Target, a bacterial R-phenyllactate dehydratase activator (possibly one domain of it): MLVVGIDVGSTSAKAVLFDGRIKVYAIRPTGWSPREAGAEVLAEILDKAGLSRREVAYIVGTGYGRVALNFIDQAVTEITCQARGINYLTGKAGTIIDIGGQDTKVITVNEQGKVVDFVMNDKCAAGTGRFLEVMATAMGMDVDELGSLPKNVNPVNISSMCTVFAESEVISLLAGGVAREEIVAGLHRAVARRVKSMLKNTAPATVVFTGGGAKNEGLRRALAAELGVEVMVPAEPQITGALGAAIIAWEGNGGAVAHN

Starting design, an 83-residue minibinder: DDDDDDDDDDDDSSDENLFERYFQYLKRLQNLFDAYGDKASERVRELYRRGQYKLELEDDPKEAKKLFKEAYDLIIEEIRKKQ

Backbone model:
């Protein structure tokens, strides 16, 4: 039996082909049509696997765009899929920190993979991949370069969390001769502090970092330092929602899944 | 509480068009937060948060859409008053 999970977020569309384990996956930009993005990412994973659509038994869709996906068998909320995907990968209760392009979510999950609390960033783009992308551009850096900082850089204090004001602050620091490494470390710490404030002082022992932001090792280190706990990153941190959708499709159609 | 906003939803929208507009509307709101977020009132932030919880905890995209539209209309009004 083959099933698919599709996660159409505001920035990217993801798909996972699943038969009790991840077979293939794909990630594409969402653009302005979630249906097109969802259809394209499905076609891409079928092409990678050498399969036709009729060989897929069930498709679960998730993400903000899920309600527009007229070709799926079932829609499930993003936070439910994230929780299930991380439960598959870890088998433990814990906290999921998902830093995407335009939002940041903190999801508390019990040992059964059920959501017990959910907090979303309600400020500007602060604490998102978009915030860091804008700051990288302001410093003449590629966003991918942000994660390669030396470990022992002292972060400068970044007081602004609104993108417009933080950009001006970064430009002023550069003009004042502050090293880019210290500014980037400061930006990572500012994001980590935003995330910490979302946790309400009830940090569990297990923290899993997901989303496109989890590709940034510097950000992972800042989160670990600020939270005072180890921060795990899955091998494929951008597909955990699509993975959770695929697992729900699998289990709902007679499949069995082992926890870690 | 009402669907009496001047709207394009009441004309000819198929379910397909309604959900496409919902997604595009959410993206417009997120872009406004990127540009004007710390200038947005607490009421705008509350409406956005309630819309997200309707979407994610209650799986109610129709109610989420109404809350996102209300947040969008309010932030546009607030921006106009500051000009």
């Amino acid at each position: 039996m083959l099933v698919v999970g599709i996660d159409v977020g505001s920035t990217s569309a993801k798909a996972v082909l699943f038969d009790g384990r991840i077979k293939v996956y794909a990630i594409r930009p969402t653009g302005w049509s979630p249906r097109e993005a969802g259809a394209e990412v499905l076609a891409e994973i079928l092409d990678k696997a050498g399969l036709s659509r009729r060989e897929v038994a069930y498709i679960v869709g998730t993400g903000y765009g899920r309600v527009a996906l007229n070709f799926i068998d079932q829609a499930v909320t993003e936070i439910t899929c994230q929780a299930r995907g991380i439960n598959y990968l870890t088998g433990k209760a814990g906290t999921i920190i998902d830093i995407g392009g335009q939002d940041t979510k903190v999801i508390t999950v019990n040992e059964q993979g059920k959501v017990v609390d959910f907090v979303m960033n309600d400020k500007c783009a602060a604490g998102t991949g978009r915030f860091l992308e804008v700051m990288a551009t302001a410093m003449g850096m590629d966003v991918d370069e942000l994660g390669s900082l030396p470990k022992n850089v002292n972060p400068v204090n970044i007081s602004s969390m609104c993108t417009v004001f933080a950009e001006s602050e970064v430009i002023s620091l550069l003009a004042g001769g502050v090293a880019r490494e210290e500014i980037v470390a400061g930006l990572h710490r500012a994001v980590a502090r935003r995330v910490k404030s979302m946790l309400k002082n009830t940090a569990p022992a297990t923290v899993v970092f997901t989303g496109g932001g989890a590709k940034n090792e510097g950000l992972r280190r800042a989160l670990a330092a600020e939270l005072g706990v180890e921060v795990m990153v899955p091998a494929e941190p951008q597909i955990t929602g699509a993975l959770g959708a695929a697992i729900i499709a699998w289990e709902g159609n007679g499949g069995a899944v082992a926890h870690n | 509480d009402d669907d009496d906003d001047d709207d394009d939803d009441d004309d000819d929208s198929s379910d397909e068009n309604l959900f496409e507009r919902y997604f595009q509307y959410l993206k417009r709101l997120q872009n406004l937060f990127d540009a004007y977020g710390d200038k947005a009132s607490e009421r705008v932030r509350e409406l956005y948060r309630r819309g997200q919880y309707k979407l994610e905890l209650e799986d109610d995209p129709k109610e989420a859409k109404k809350l996102f539209k209300e947040a969008y209309d309010l932030i546009i009004e607030e921006i106009r008053k500051k000009q």

The binder's first helix lies along target loops carrying S10, W32, Y64 and Q102, with R35, V67 and A68 near its start and C162 near its end. Its second helix faces target Y64, R66, E78, I79, F118 and M120. All structures and outcomes here come from computation, and none has been measured. Mutations are always in the binder.

Statement: F33Y/D34N would impair recognition of the target. True?

Result: Not true; predicted recognition stays about steady. In helix 1, Y33 gains a hydrogen bond to the backbone of target D122, and N34 trades target A125 for hydrogen bonds with Q102 and T163. Binder E16 loses its salt bridge to target R35, which may offset these gains. The starting design is kept.

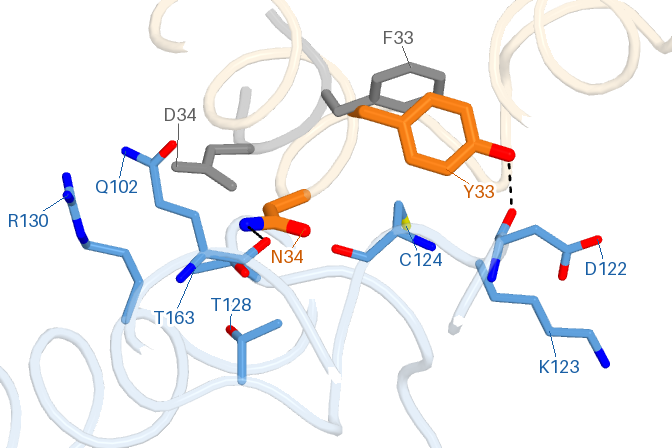
F33Y and D34N near target Q102, D122, K123 and T163, with old side chains in gray, new ones in orange and target residues in blue. Throughout, dashed lines are the polar contacts of just the one model drawn; the text follows the consensus of the predictions, so the two can differ.

Briefly: F23W/E56L and binding?

Result: Predicted to improve it. In helix 1, the larger W23 keeps the phenylalanine's contacts with target S10, T30, P34 and Y64 and adds G65. In helix 2, E56 formed a salt bridge with target R66 but also sat near the like-charged E78. L56 gives up that bridge and rests against target Y64, E78 and M120. Fuller packing and relief of repulsion may both contribute. This becomes the best design so far.

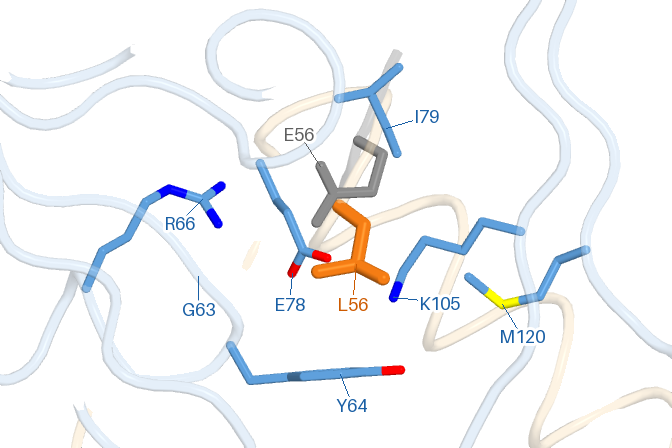
E56L among target Y64, R66, E78 and M120.

Does K27F/D34W improve binding to the target?

Result: No, it makes predicted binding worse. F27 still touches target W32 but loses the lysine's hydrogen bond to the S10 backbone. W34 reaches target A125 and V134 but loses the salt bridge that D34 now makes with R130. The rings apparently do not repay the lost polar bonds, and both are dropped.

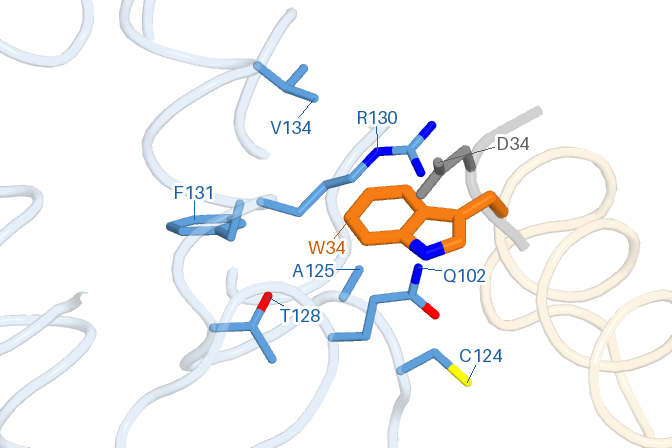
D34W beside target A125, R130 and V134.

Suppose F19K/W23H were introduced into the binder. What would happen to its binding?

Result: It would probably weaken greatly, and no reliable bound arrangement emerges. F19 covered target V67 and A68, while W23 spanned the surface from S10 to G65. A charge and a smaller polar ring plausibly strip helix 1 of its nonpolar footing. Neither is kept.

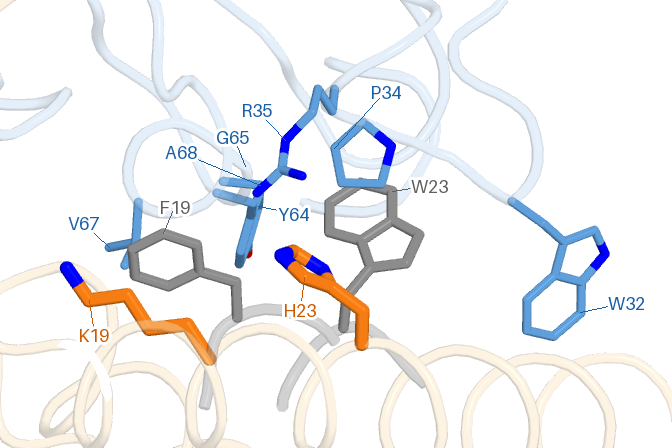
F19K and W23H laid onto the earlier design's pose, near target P34, Y64, V67 and A68.

Statement: Q52D/L56Y would impair recognition of the target. True?

Result: True, predicted recognition is badly impaired. D52 exchanges a hydrogen bond to target Y64 for a salt bridge with K123, and Y56 adds target K105 to the leucine's contacts. Across in helix 1, binder Y22 loses its hold on the target's Y64 backbone and V67. The new charge or the bulkier ring may disturb the fit around Y64. Both are discarded.

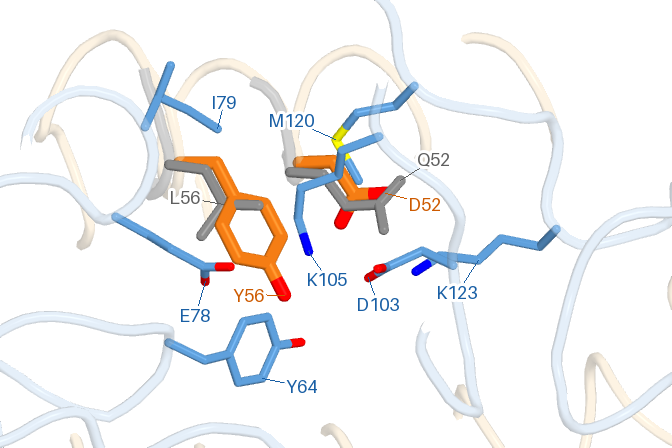
Q52D and L56Y near target Y64, K105, M120 and K123.

Briefly: D38F/L56F and binding?

Result: Predicted to impair it severely, leaving the binder's placement uncertain. D38, at the end of helix 1, touched target C162, and L56 nestled among Y64, E78 and M120. Both designs with a ring at 56 fare poorly, suggesting limited room, though each carries a second mutation. The pair is dropped.

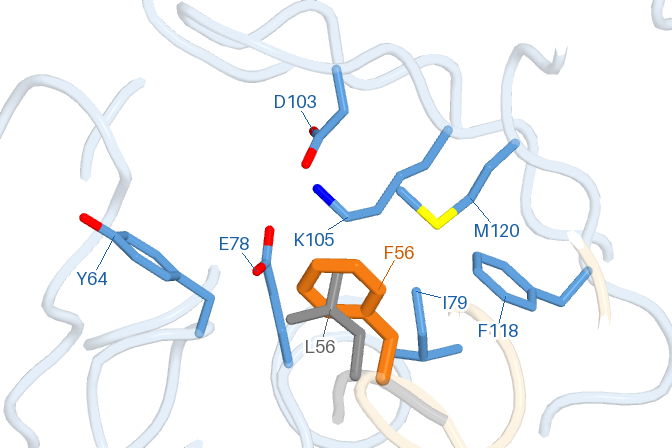
L56F among target Y64, E78, I79 and M120.

Does E16P/F19Y improve binding to the target?

Result: No, the prediction is roughly neutral. P16 only grazes target R35, where the glutamate made a salt bridge, and Y19 covers target V67 and A68 as F19 did. The bridge seems dispensable, and proline may be tolerated because it falls so early in the helix. The best design so far stands.

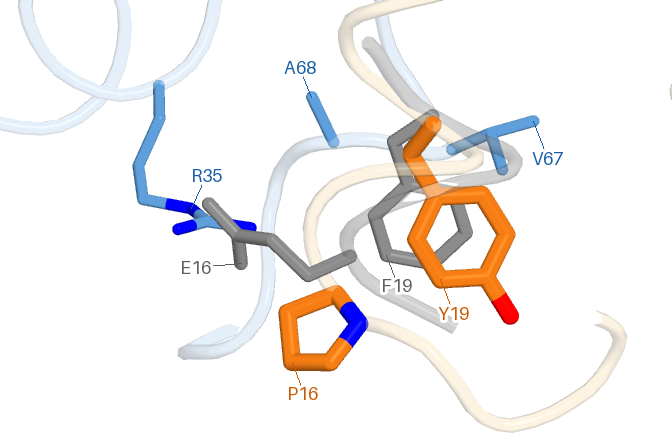
E16P and F19Y beside target R35, V67 and A68.

Suppose F19I/Q52A were introduced into the binder. What would happen to its binding?

Result: It would probably weaken. I19 still meets target V67 and A68. A52 still touches target M120 but cannot hydrogen-bond to Y64, and binder D34 loses some contact with target R130. These losses may matter, but the two mutations' effects cannot be separated. The pair is set aside.

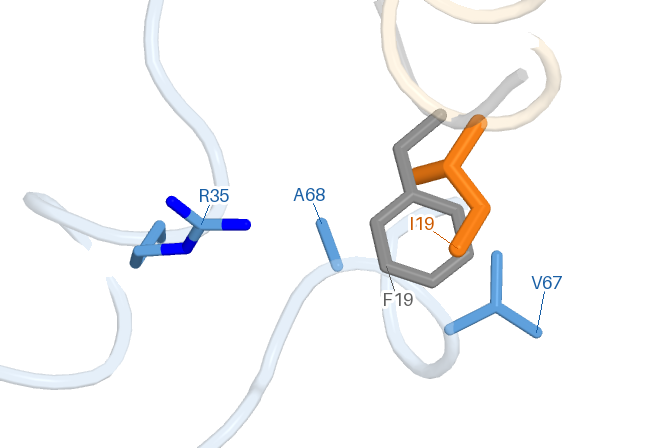
F19I facing target R35, V67 and A68.

Statement: Y22N/R28K would impair recognition of the target. True?

Result: True, recognition is predicted to suffer. In helix 1, Y22 hydrogen-bonded to the backbone of target Y64 and leaned against V67, whereas the shorter N22 holds on to neither. Position 28 makes no lasting contact with either side chain, so losing the tyrosine is the likelier cause. Neither is kept.

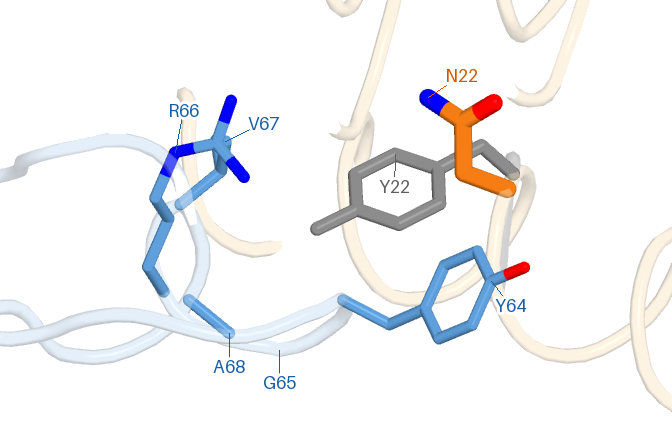
Y22N near target Y64, G65 and V67.

Briefly: F19I/D38E and binding?

Result: Predicted to improve it. I19 preserves the nonpolar contact with target V67 and A68. E38, one carbon longer than aspartate, touches target C124 as well as C162, and binder R45 also comes against C124. Since F19I appeared in a weaker design too, the added reach at 38 is a plausible explanation, though untested alone. Both carry forward.

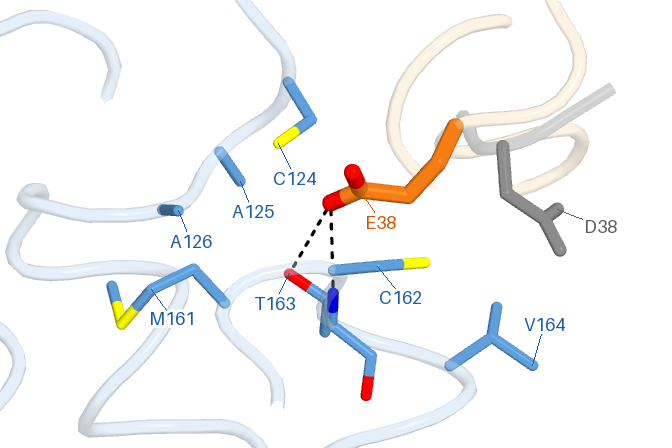
D38E near target C124 and C162.

Does L56Q/L57E improve binding to the target?

Result: No, it makes predicted binding much worse. Q56 hydrogen-bonds to target T77 and E78, but the leucine's backbone-to-backbone bonds with E78 and I79 disappear. E57 keeps target F118 and loses I79, while binder Y53 loses its bond to the F118 backbone. Polar side chains seem a poor match for this largely nonpolar patch, so both leucines stay.

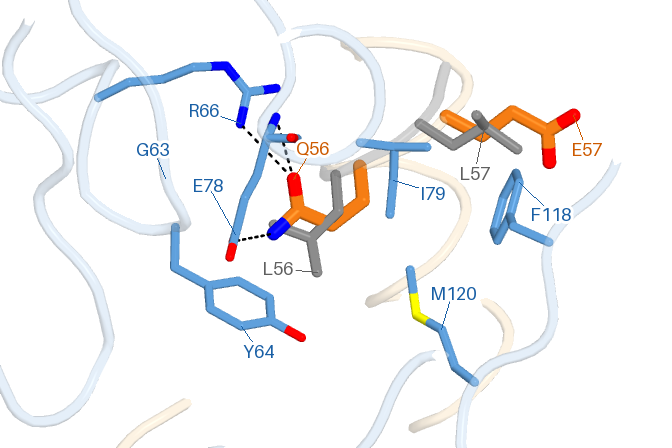
L56Q and L57E near target E78, I79, F118 and M120.

Suppose I19M/Y53H were introduced into the binder. What would happen to its binding?

Result: It would likely weaken. M19 touches the same target pair, V67 and A68. In helix 2, H53 still meets target F118 but loses the tyrosine's contact with M120 and its hydrogen bonds to both residues' backbones. The shorter reach at 53 is the more evident cost. Both are dropped.

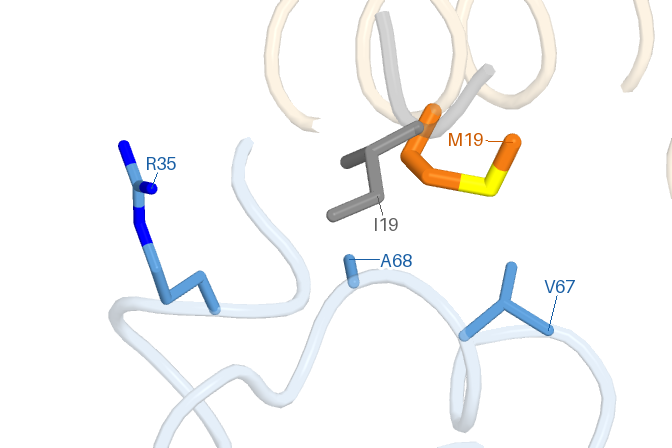
I19M beside target R35, V67 and A68.

Statement: Q52A/L55A would impair recognition of the target. True?

Result: Not true; recognition is predicted to improve. A52 gives up the hydrogen bond to target Y64 but still touches M120, and A55 retains both the Y64 contact and its backbone bond to target R66. Binder Y48 gains a hydrogen bond to target D103, and binder D34 one to Q102. Q52A was also in a weaker design, so its value may depend on context: perhaps two small residues together let helix 2 settle better. This is now the best design so far.

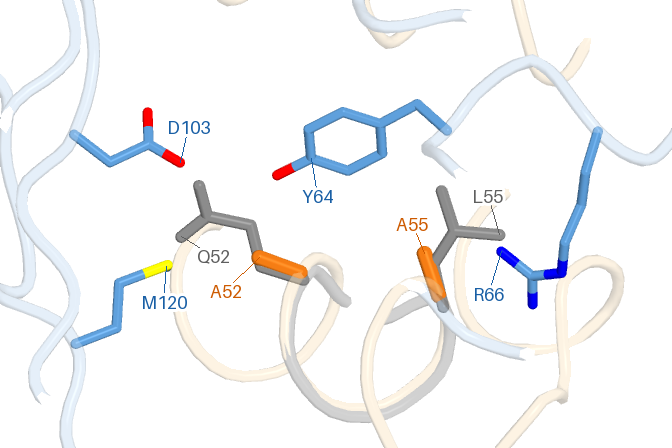
Q52A and L55A near target Y64, R66, D103 and M120.

Briefly: Y22V/Y48F and binding?

Result: Predicted to impair it sharply. V22 loses the tyrosine's contacts with target Y64 and V67, and F48 lacks the hydroxyl that bonded to target D103. The binder shifts, with W23 leaving target T30 and P34. The two tyrosines may help fix the helices in place, and both are retained.

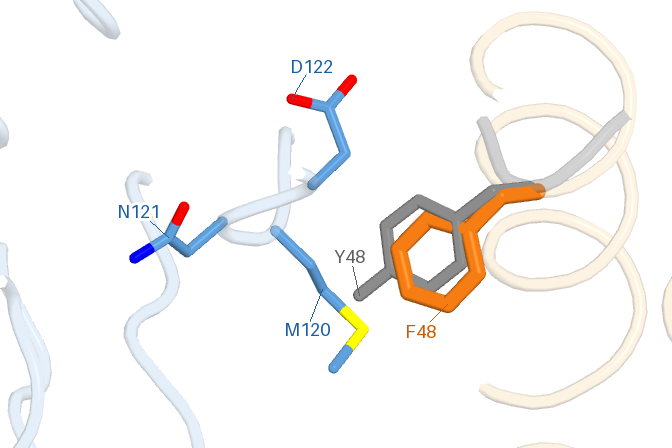
Y48F near target M120, N121 and D122, with the old binder laid onto the new pose.

Does Y22I/K27P improve binding to the target?

Result: No, predicted binding is far worse, and the modelled complex is unreliable. Isoleucine has no hydroxyl to offer the backbone of target Y64. Proline removes the lysine that bonded to target S10 and, in mid-helix, may also bend helix 1. Both are discarded.

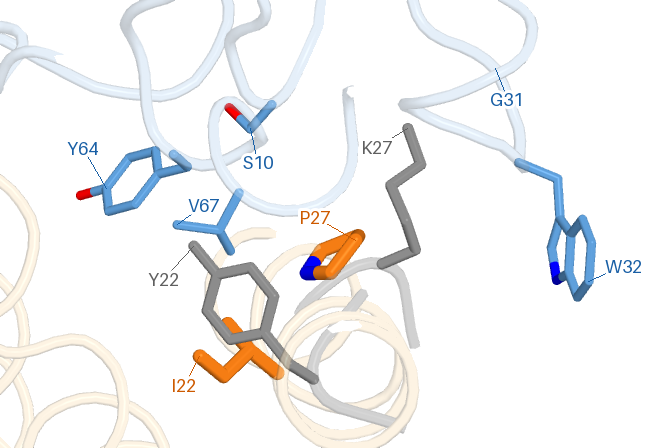
Y22I and K27P near target S10, W32, Y64 and V67.

Suppose Y22N/E42R were introduced into the binder. What would happen to its binding?

Result: It would probably weaken a great deal. N22 again fails to engage target Y64 and V67, while position 42 in helix 2 stays clear of the target before and after. Every design lacking Y22 has fared worse, which points to that residue, though the contacts do not explain why this drop exceeds the one with Y22N/R28K. Neither is kept.

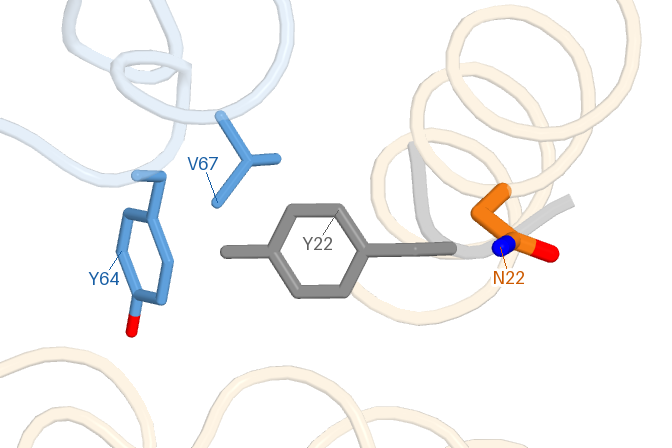
Y22N beside target Y64 and V67.

Statement: D34S/R45H would impair recognition of the target. True?

Result: Not true; predicted recognition improves. S34 gives up the hydrogen bond to target Q102 and only brushes the surface. In helix 2, R45 lay against target D122 and K123, whereas H45 meets K123 and C124 and hydrogen-bonds to the C124 backbone. Binder W23 also gains a bond to the backbone of target W32. The new bonds, and less positive charge beside K123, may explain the gain. Both are kept.

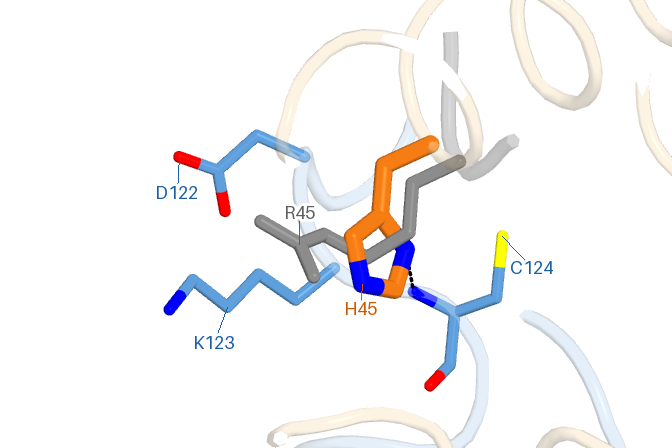
R45H beside target D122, K123 and C124.

That design, carrying F19I/F23W/D34S/D38E/R45H/Q52A/L55A/E56L, is the best overall. It has a confidently modelled interface and is predicted to bind far better than the start.

Final design: DDDDDDDDDDDDSSDENLIERYWQYLKRLQNLFSAYGEKASERVHELYRRGAYKALLEDDPKEAKKLFKEAYDLIIEEIRKKQ

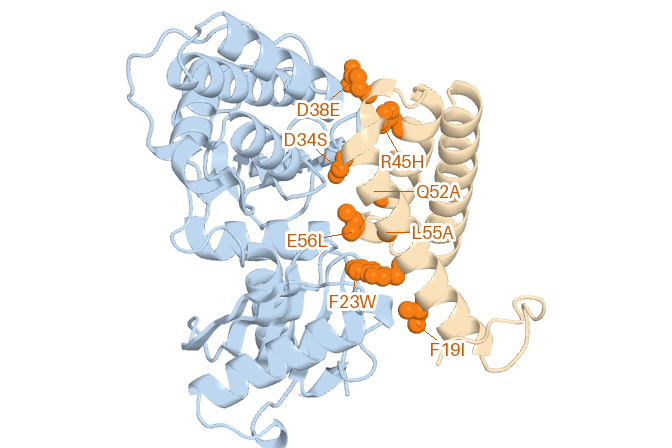
The whole final complex, with the target in pale blue, the binder in pale orange and side chains that differ from the start as orange spheres.

Because mutations came in pairs, single-position preferences are inferences. The predictions favor a binder that surrounds target Y64 from both helices. On helix 1, that means tyrosine at 22 to reach the Y64 backbone, a large aromatic such as tryptophan at 23, an uncharged residue at 19 over target V67 and A68, and lysine at 27 for the S10 backbone. On helix 2, they favor alanines together at 52 and 55, leucines at 56 and 57 against the target's Y64, I79 and F118, and tyrosines at 48 and 53 for target D103 and the M120 backbone. Near target C124 and C162, glutamate at 38 and histidine at 45 are favored, alongside a small serine at 34.

The predictions argue against replacing Y22, shortening Y53, placing rings or polar side chains at 56, adding charge at 19, 52 or 57, and putting proline in the middle of helix 1. They give more support to well-fitted nonpolar contacts and hydrogen bonds to the target's backbone than to added salt bridges.